The target was a copper(I)-binding protein from Betaproteobacteria.

Target sequence: MNFPGPKSILARYGLAALLAVGAASAVHAQVRVDRAWVRATVPNQSATGTFMRLTAQKDVVLTGAHSPAAGIAEVHLMSMDNGIMRMRAAERVPLKAGQTIELKSGGLHIMMMDLKKQIKTGDSVPLTLSFAAADGTLSRVEASATAGFAPPTR

Starting binder: EAEFTMEDTEDLMDLIWALPSPGQRSDAEAFFLRMEAVRVRRSGDNIDIRFYGSDPALINPDMEAFLEELRKALAAELGLNITITLEVEEQ

In silico complex, binder last:
């Protein structure tokens, strides 16, 4: 039984009942996805970048991505060293509890390759993100990326 | 001669991704799945793009043809002289 400290249950009277229900809801939001967007494409374009903000509620590791819009989706890291821009698959991206990371141009992002169709401005593109917790628990987070040429919020 | 910044290199790569696939689509996908790094330099109207990879599958006539079509497409789009070099260093 993992009860938080000895604080009075009465101090959480309504919330205690919701917390009992909420103990199972950890499956909903170990990671929140915000401002997910994918760069719109021209016809026959074979790949595009996908960007978002990720906020972890617990320590987790981002281990992969998938979308039915693409044959391959991978987390990639871009960096610059001595005038050379390197592109590497990022197999494991750790997020600490409370941490927000940005998947953005010029850094971590999701590369979608072998695109099945043109992605047009305004399209909603489904994404599945895979995470592993420290105890080995696997989870997935569903999100939807809006197609365009800039992040959704200004 | 000047090195491209990270932002300018990204902008060029974004342009490359947005171009219709020069040559066959499968060749473009094979190339970009194996590409590990890029360096871009400009001198006047000349842009020198050097791609880096380590997979020996990059060394073949289909990849050479794809890169030549990419060079042509970029030159047409930008109105500049484009040189593309692929450097493959086997592990």
């Amino acid at each position: 039984m993992n009860f938080p400290g000895p604080k009075s249950i009465l101090a959480r009277y309504g919330l205690a009942a919701l917390l009992a229900v909420g103990a199972a809801s950890a499956v909903h939001a170990q990671v929140r996805v915000d401002r997910a967007w994918v760069r719109a494409t021209v016809p026959n374009q074979s790949a595009t970048g996908t960007f978002m903000r990720l906020t972890a509620q617990k320590d987790v590791v981002l281990t992969g991505a998938h979308s039915p819009a693409a044959g391959i989706a991978e987390v990639h890291l871009m960096s610059m060293d001595n005038g050379i821009m390197r592109m590497r698959a990022a197999e494991r991206v750790p997020l600490k509890a409370g941490q927000t990371i940005e998947l953005k141009s010029g850094g971590l992002h999701i590369m979608m390759m072998d695109l099945k169709k043109q992605i047009k401005t305004g399209d909603s593109v489904p994404l599945t993100l895979s995470f592993a917790a420290a105890d080995g628990t696997l989870s997935r987070v569903e999100a939807s990326a809006t197609a365009g040429f800039a992040p959704p919020t200004r | 001669e000047a090195e491209f910044t990270m932002e300018d290199t990204e902008d060029l790569m974004d342009l490359i991704w947005a171009l219709p696939s020069p040559g066959q689509r499968s060749d473009a996908e094979a190339f970009f799945l194996r590409m590990e790094a890029v360096r871009v330099r400009r001198s006047g109207d000349n842009i020198d793009i050097r791609f880096y990879g380590s997979d020996p599958a990059l060394i073949n006539p289909d990849m050479e043809a794809f890169l030549e079509e990419l060079r042509k497409a970029l030159a047409a789009e930008l109105g500049l002289n484009i040189t593309i070099t692929l450097e493959v260093e086997e592990q």

Nothing here was measured experimentally: the structures and the effects on binding are all computational predictions.

The first variant combined M6Q, W17S and A18Q in the binder's first helix. Met6 had packed against the target's Ser79, Met80 and Met85, Trp17 against target Met111, and Ala18 had only grazed the target. Predicted binding was essentially unchanged, so the starting design remained the running best. Gln6 kept target Met80 and hydrogen-bonded to the Gly106 backbone, while Ser17 and Gln18 made little contact. The large tryptophan was apparently dispensable.

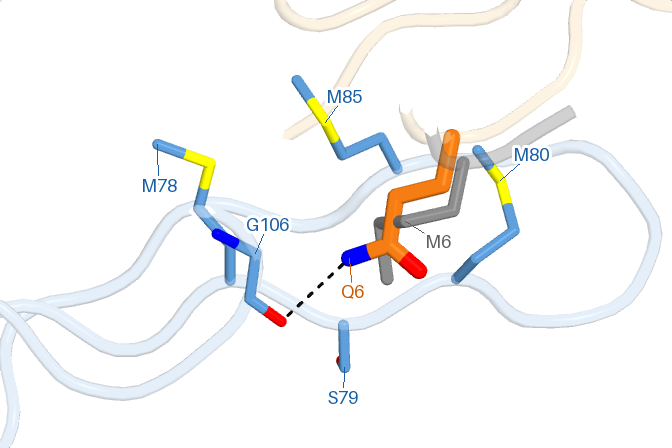
M6Q beside target Met78, Ser79, Met80, Met85 and Gly106, with the old side chain gray, the new one orange and the target's residues blue. These views use one predicted model apiece and draw its polar contacts as dashes; the text goes by what most predictions agree on, which may be fewer bonds.

Next came A18R, E29D and E36K. Ala18 lay near the target's Val42, Glu29 faced the like charge of target Asp114, and Glu36 paired backbone to backbone with target Met87. This variant outperformed the start in silico and became the running best. In a shifted pose, Arg18 packed on target Val42, Asp29 hydrogen-bonded to target Ser46, and Lys36 preserved the strand pairing. Binder Glu89 also gained a salt bridge to target Arg86. Any of these changes could have contributed.

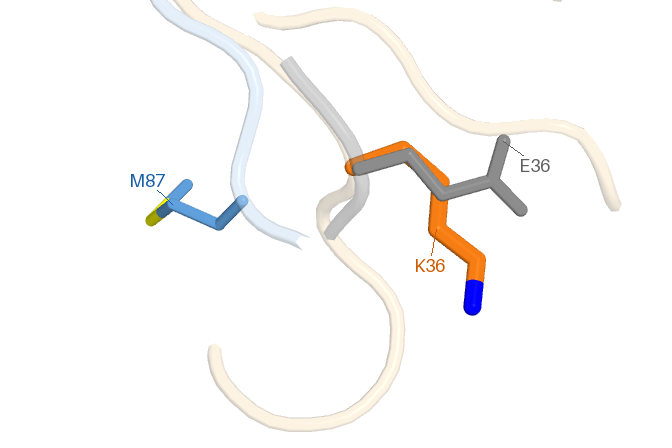
E36K next to the target's Met87.

E10Q, R18E and K36R followed. Glu10 had packed on the target's Met78 and Met85 and hydrogen-bonded to its Ser105 and Gly106; Arg18 had rested on target Val42, and Lys36 had paired with target Met87. The combination was predicted to impair binding and was dropped. Arg36 kept the pairing and Glu18 formed a salt bridge with target Arg39, but Gln10 retained only target Gly106, and binder Asp29 and Leu33 lost contacts. The new salt bridge apparently could not cover the losses.

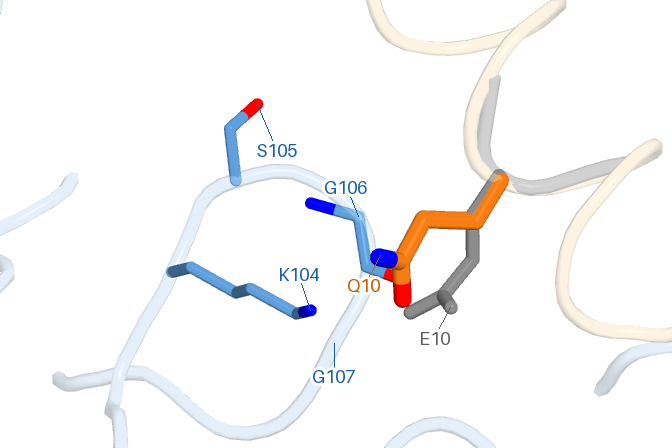
E10Q near target Lys104, Ser105, Gly106 and Gly107, with the old binder superimposed on the new pose.

T9D, R18Q and Y52V replaced binder residues that packed on the target's Met85, Val42 and Ile84, respectively. The variant underperformed badly in silico and was discarded. No reliable bound arrangement emerged, so the cause was uncertain, although a carboxylate against methionine would be a poor chemical match.

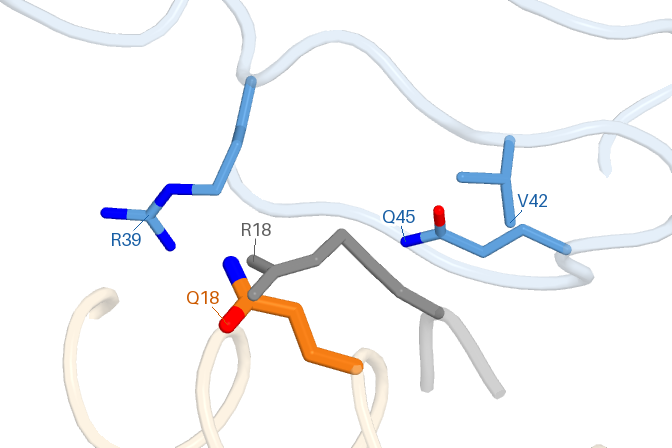
R18Q with target Arg39, Val42 and Gln45, the variant overlaid on the earlier design's pose.

A37L, V38L and Y52F altered the binder's sheet. Ala37 had touched the target's Arg86, Val38 had both paired with and packed on target Met85, and Tyr52 had leaned on target Ile84. These replacements were predicted to impair binding severely and were not kept. Again the complex could not be modelled with confidence. Bulkier side chains may have crowded the paired strands.

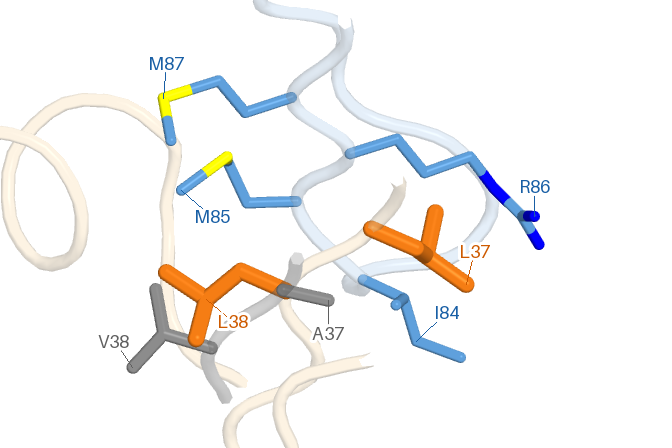
V38L and A37L along the target's Ile84, Met85, Arg86 and Met87.

Another variant carried E10N, R25H and D29N. Glu10 had sat against the target's Met78, Met85, Ser105 and Gly106, Arg25 had brushed target Gln45 and Ser46, and Asp29 had hydrogen-bonded to that serine. In silico it matched the running best, which stayed in place. Asn10 held on to target Met78, Ser105 and Gly106, and His25 packed on target Ser46, perhaps offsetting the hydrogen bond that Asn29 lost.

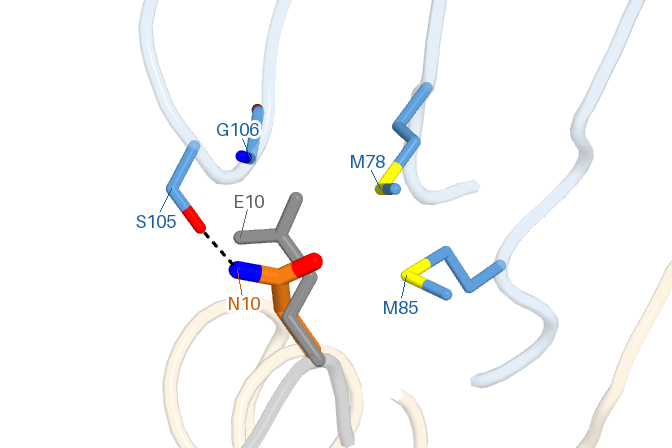
E10N among target Met78, Met85, Ser105 and Gly106.

W17M was tried alone, at a tryptophan that now packed on the target's Ala47. It was predicted to improve binding and was carried forward. Met17 kept that contact, while binder Arg25 and Phe32 engaged target Ser46 and binder Leu33 reached target Ile72, although binder Met6 lost some packing. A slimmer, flexible side chain probably let the binder's second helix settle closer.

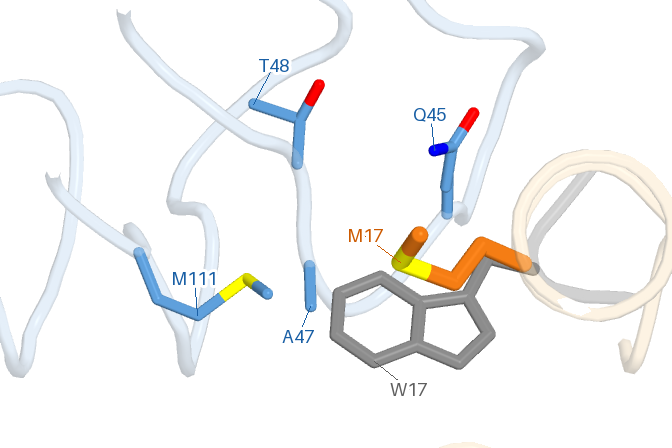
W17M with the target's Gln45, Ala47, Thr48 and Met111.

R25K, L33R and A73G came next. Arg25 had contacted the target's Ser46, Asp114 and Leu115 backbone, Leu33 had packed on target Ile72 and Met113, and Ala73 had no lasting contact. The variant outperformed the running best in silico and replaced it. Lys25 kept the hydrogen bond to target Leu115 and packed on target Asn44, while Gly73 stayed clear of the target. Arg33 still lay against target Ile72 and took over the salt bridge to Asp114. Arginine's aliphatic stem and charged tip plausibly suited this mixed surface, though its effect was not isolated.

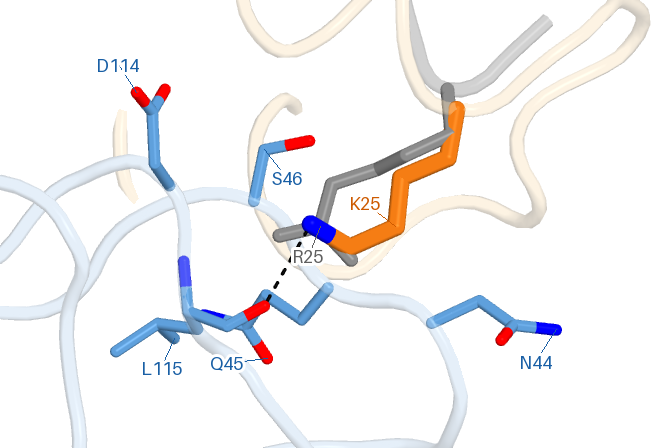
R25K near target Asn44, Gln45, Ser46, Asp114 and Leu115.

E10R reversed the charge of the glutamate that packed on the target's Met78 and Met85 and hydrogen-bonded to its Ser105 and Gly106. Predicted binding hardly moved, and the replacement was not adopted. Arg10 packed on target Met78 and Ser105 without those hydrogen bonds, suggesting that neither they nor the negative charge were essential.

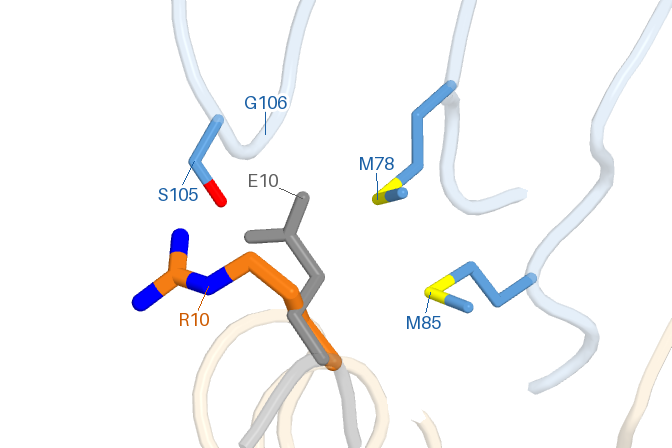
E10R beside the target's Met78, Met85, Ser105 and Gly106.

E10I was then paired with D14N, replacing that same glutamate and an aspartate that formed a salt bridge with the target's Arg39. Together they were predicted to improve binding, giving a new running best. Ile10 packed on target Met78 and Met85, and Asn14 rested against target Arg39. A hydrophobic side chain likely suited the methionines, but the pair shared the credit.

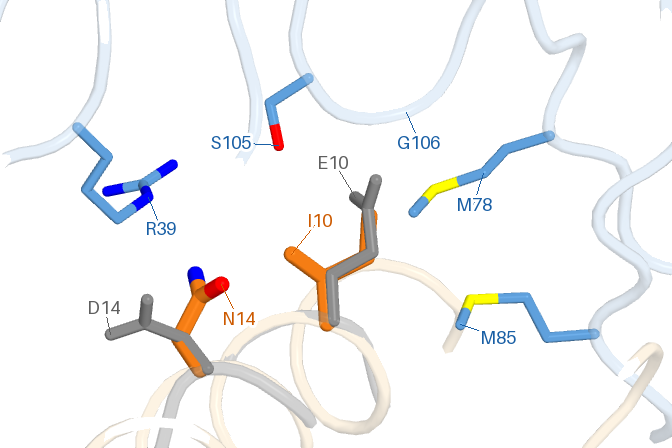
E10I and D14N with target Arg39, Met78, Met85, Ser105 and Gly106.

S21A, Y52W and E64D changed the tyrosine on the target's Ile84 and two binder residues with no persistent contact. The variant performed on a par with the running best in silico and was set aside. Trp52 still packed on target Ile84, while Ala21 and Asp64 stayed out of the interface.

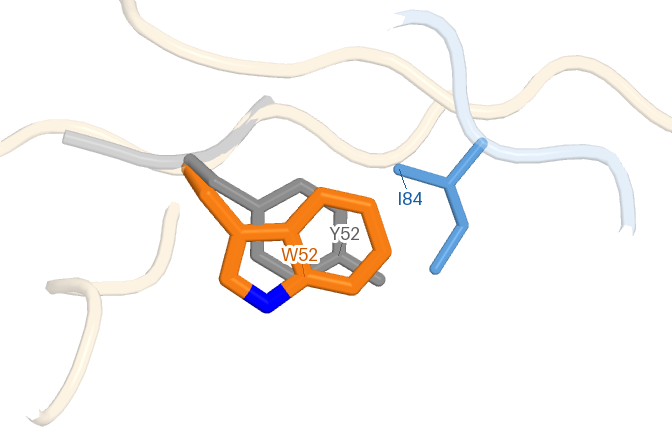
Y52W against the target's Ile84.

S21A and Y52W were also tested without E64D, again replacing a free loop serine and the tyrosine on target Ile84. Predicted binding stayed level, and neither was kept. Ala21 just brushed target Asn44, and Trp52 took the tyrosine's place, so the larger ring seemed to add nothing.

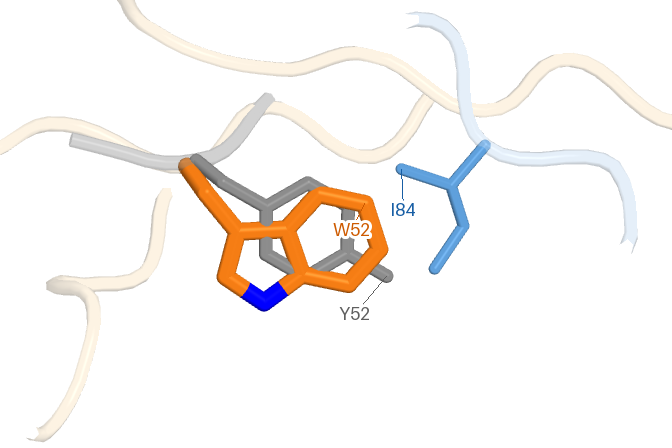
Y52W, in the variant without E64D, beside target Ile84.

I10A and A37I shrank the side chain on the target's Met78 and Met85 and enlarged the one on its Arg86. This variant underperformed by a wide margin in silico and was dropped. Ala10 lost target Met85, and although Ile37 still touched target Arg86, binder Lys25, Asp29 and Arg33 all lost interactions. Either thinner packing or crowding at the strand could have unsettled the interface.

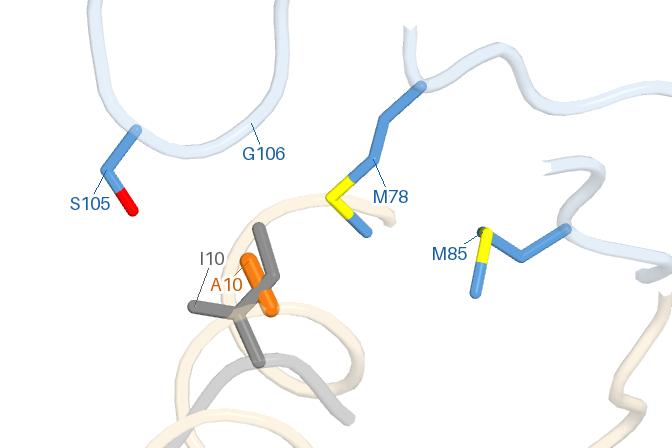
I10A with target Met78, Met85, Ser105 and Gly106.

A28V and D29N addressed the binder's second helix. Ala28 had grazed the target's Ser46, while Asp29 had hydrogen-bonded to that serine and lain against target Asp114. The pair was predicted to impair binding sharply and was rejected. Val28 made no stable contact, Asn29 bonded to target Asp114 instead of Ser46, and binder Arg18 and Phe32 lost packing. D29N had been tolerated in an earlier combination, so the valine or the changed surroundings may have been responsible.

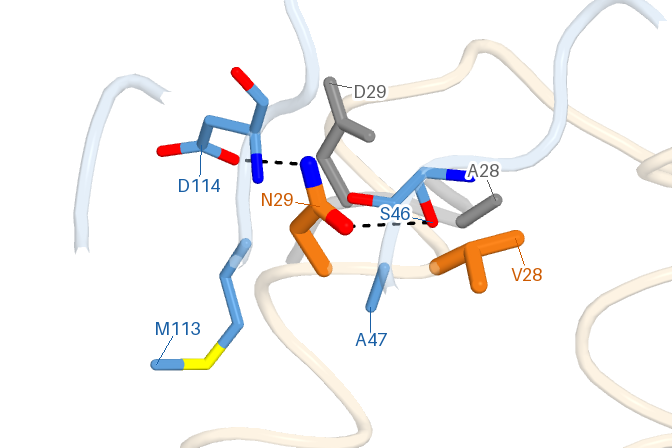
D29N and A28V near the target's Ser46, Ala47, Met113 and Asp114.

Then came I10V and R18L. Ile10 had packed on the target's Met78 and Met85, and Arg18 had packed on target Val42 and Phe149 while hydrogen-bonding to the Ala40 backbone. In silico the variant heavily underperformed the running best, which was retained. Val10 and Leu18 only skimmed the target, suggesting that hydrophobicity without sufficient reach was not enough.

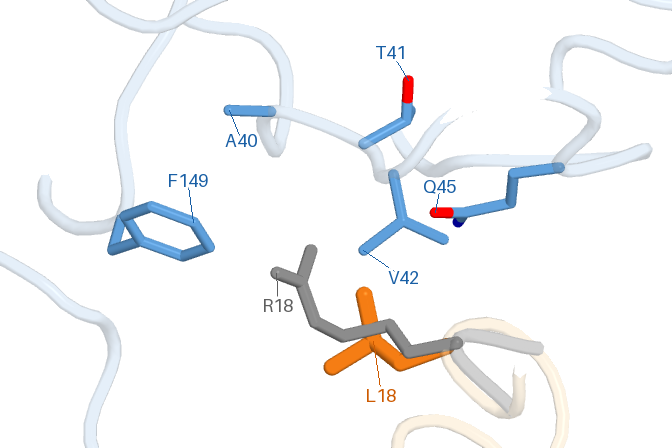
R18L with target Ala40, Thr41, Val42, Gln45 and Phe149.

E3D, S21A and V40A involved a glutamate that grazed the target's Gly83 and two binder residues with no regular contact. They made no real difference to predicted binding and were left out. Binder Asp3 and Arg39 gained packing on target Gly83, apparently too peripheral to matter.

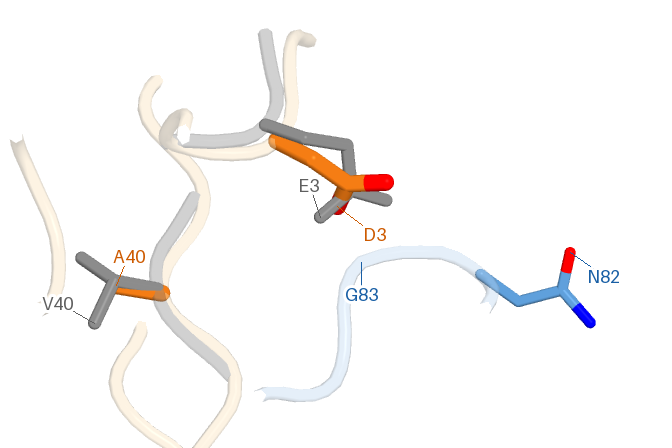
E3D and V40A with the target's Asn82 and Gly83.

R18W, F32Y and E89L replaced the arginine on the target's Ala40, Val42 and Phe149, the phenylalanine on its Ser46 and Ala47, and the glutamate bridged to its Arg86. Binding was predicted to be greatly impaired, and the variant was discarded. The pose shifted, leaving Trp18 with glancing contacts and Tyr32 and Leu89 with none that lasted. Disturbing several anchors at once probably dislodged the binder.

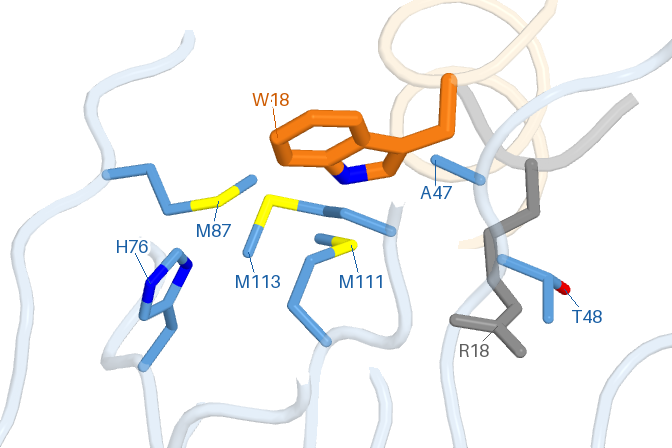
R18W with target Ala47, Thr48, His76, Met87, Met111 and Met113, the old binder overlaid on the new pose.

The overall best design carried E10I, D14N, W17M, A18R, R25K, E29D, L33R, E36K and A73G. It far outperformed the start in silico, with a confidently modelled interface.

Final binder: EAEFTMEDTIDLMNLIMRLPSPGQKSDADAFFRRMKAVRVRRSGDNIDIRFYGSDPALINPDMEAFLEELRKGLAAELGLNITITLEVEEQ

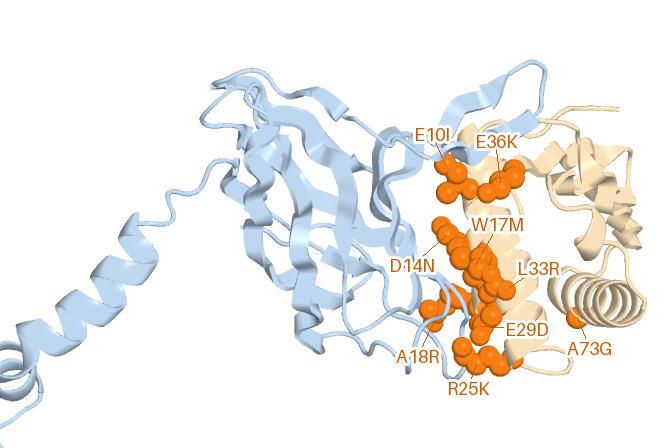
The whole final complex, with the target pale blue, the binder pale orange and the side chains that differ from the start as orange spheres.

For this target, the predictions favored a binder strand paired with the target's Met85 and Met87, keeping a small Ala37 and Val38. Alongside it, they favored an aromatic residue at binder position 52 on target Ile84, and Glu89 opposite target Arg86. On the target's methionine-rich patch they favored Met6, Thr9 and Ile10, followed along the helix by Asn14 on target Arg39, a flexible Met17 on target Ala47, and a long Arg18 reaching target Ala40, Val42 and Phe149. In the second helix, they favored Asp29 and Phe32 at target Ser46, Lys25 at the target's Leu115 backbone, and Arg33 at target Ile72 and Asp114.

The predictions argued against giving up Arg18, placing alanine or valine at binder position 10, and adding bulk at binder positions 28, 37 or 38. Each of those warnings came from combined replacements, so none was established for a single position.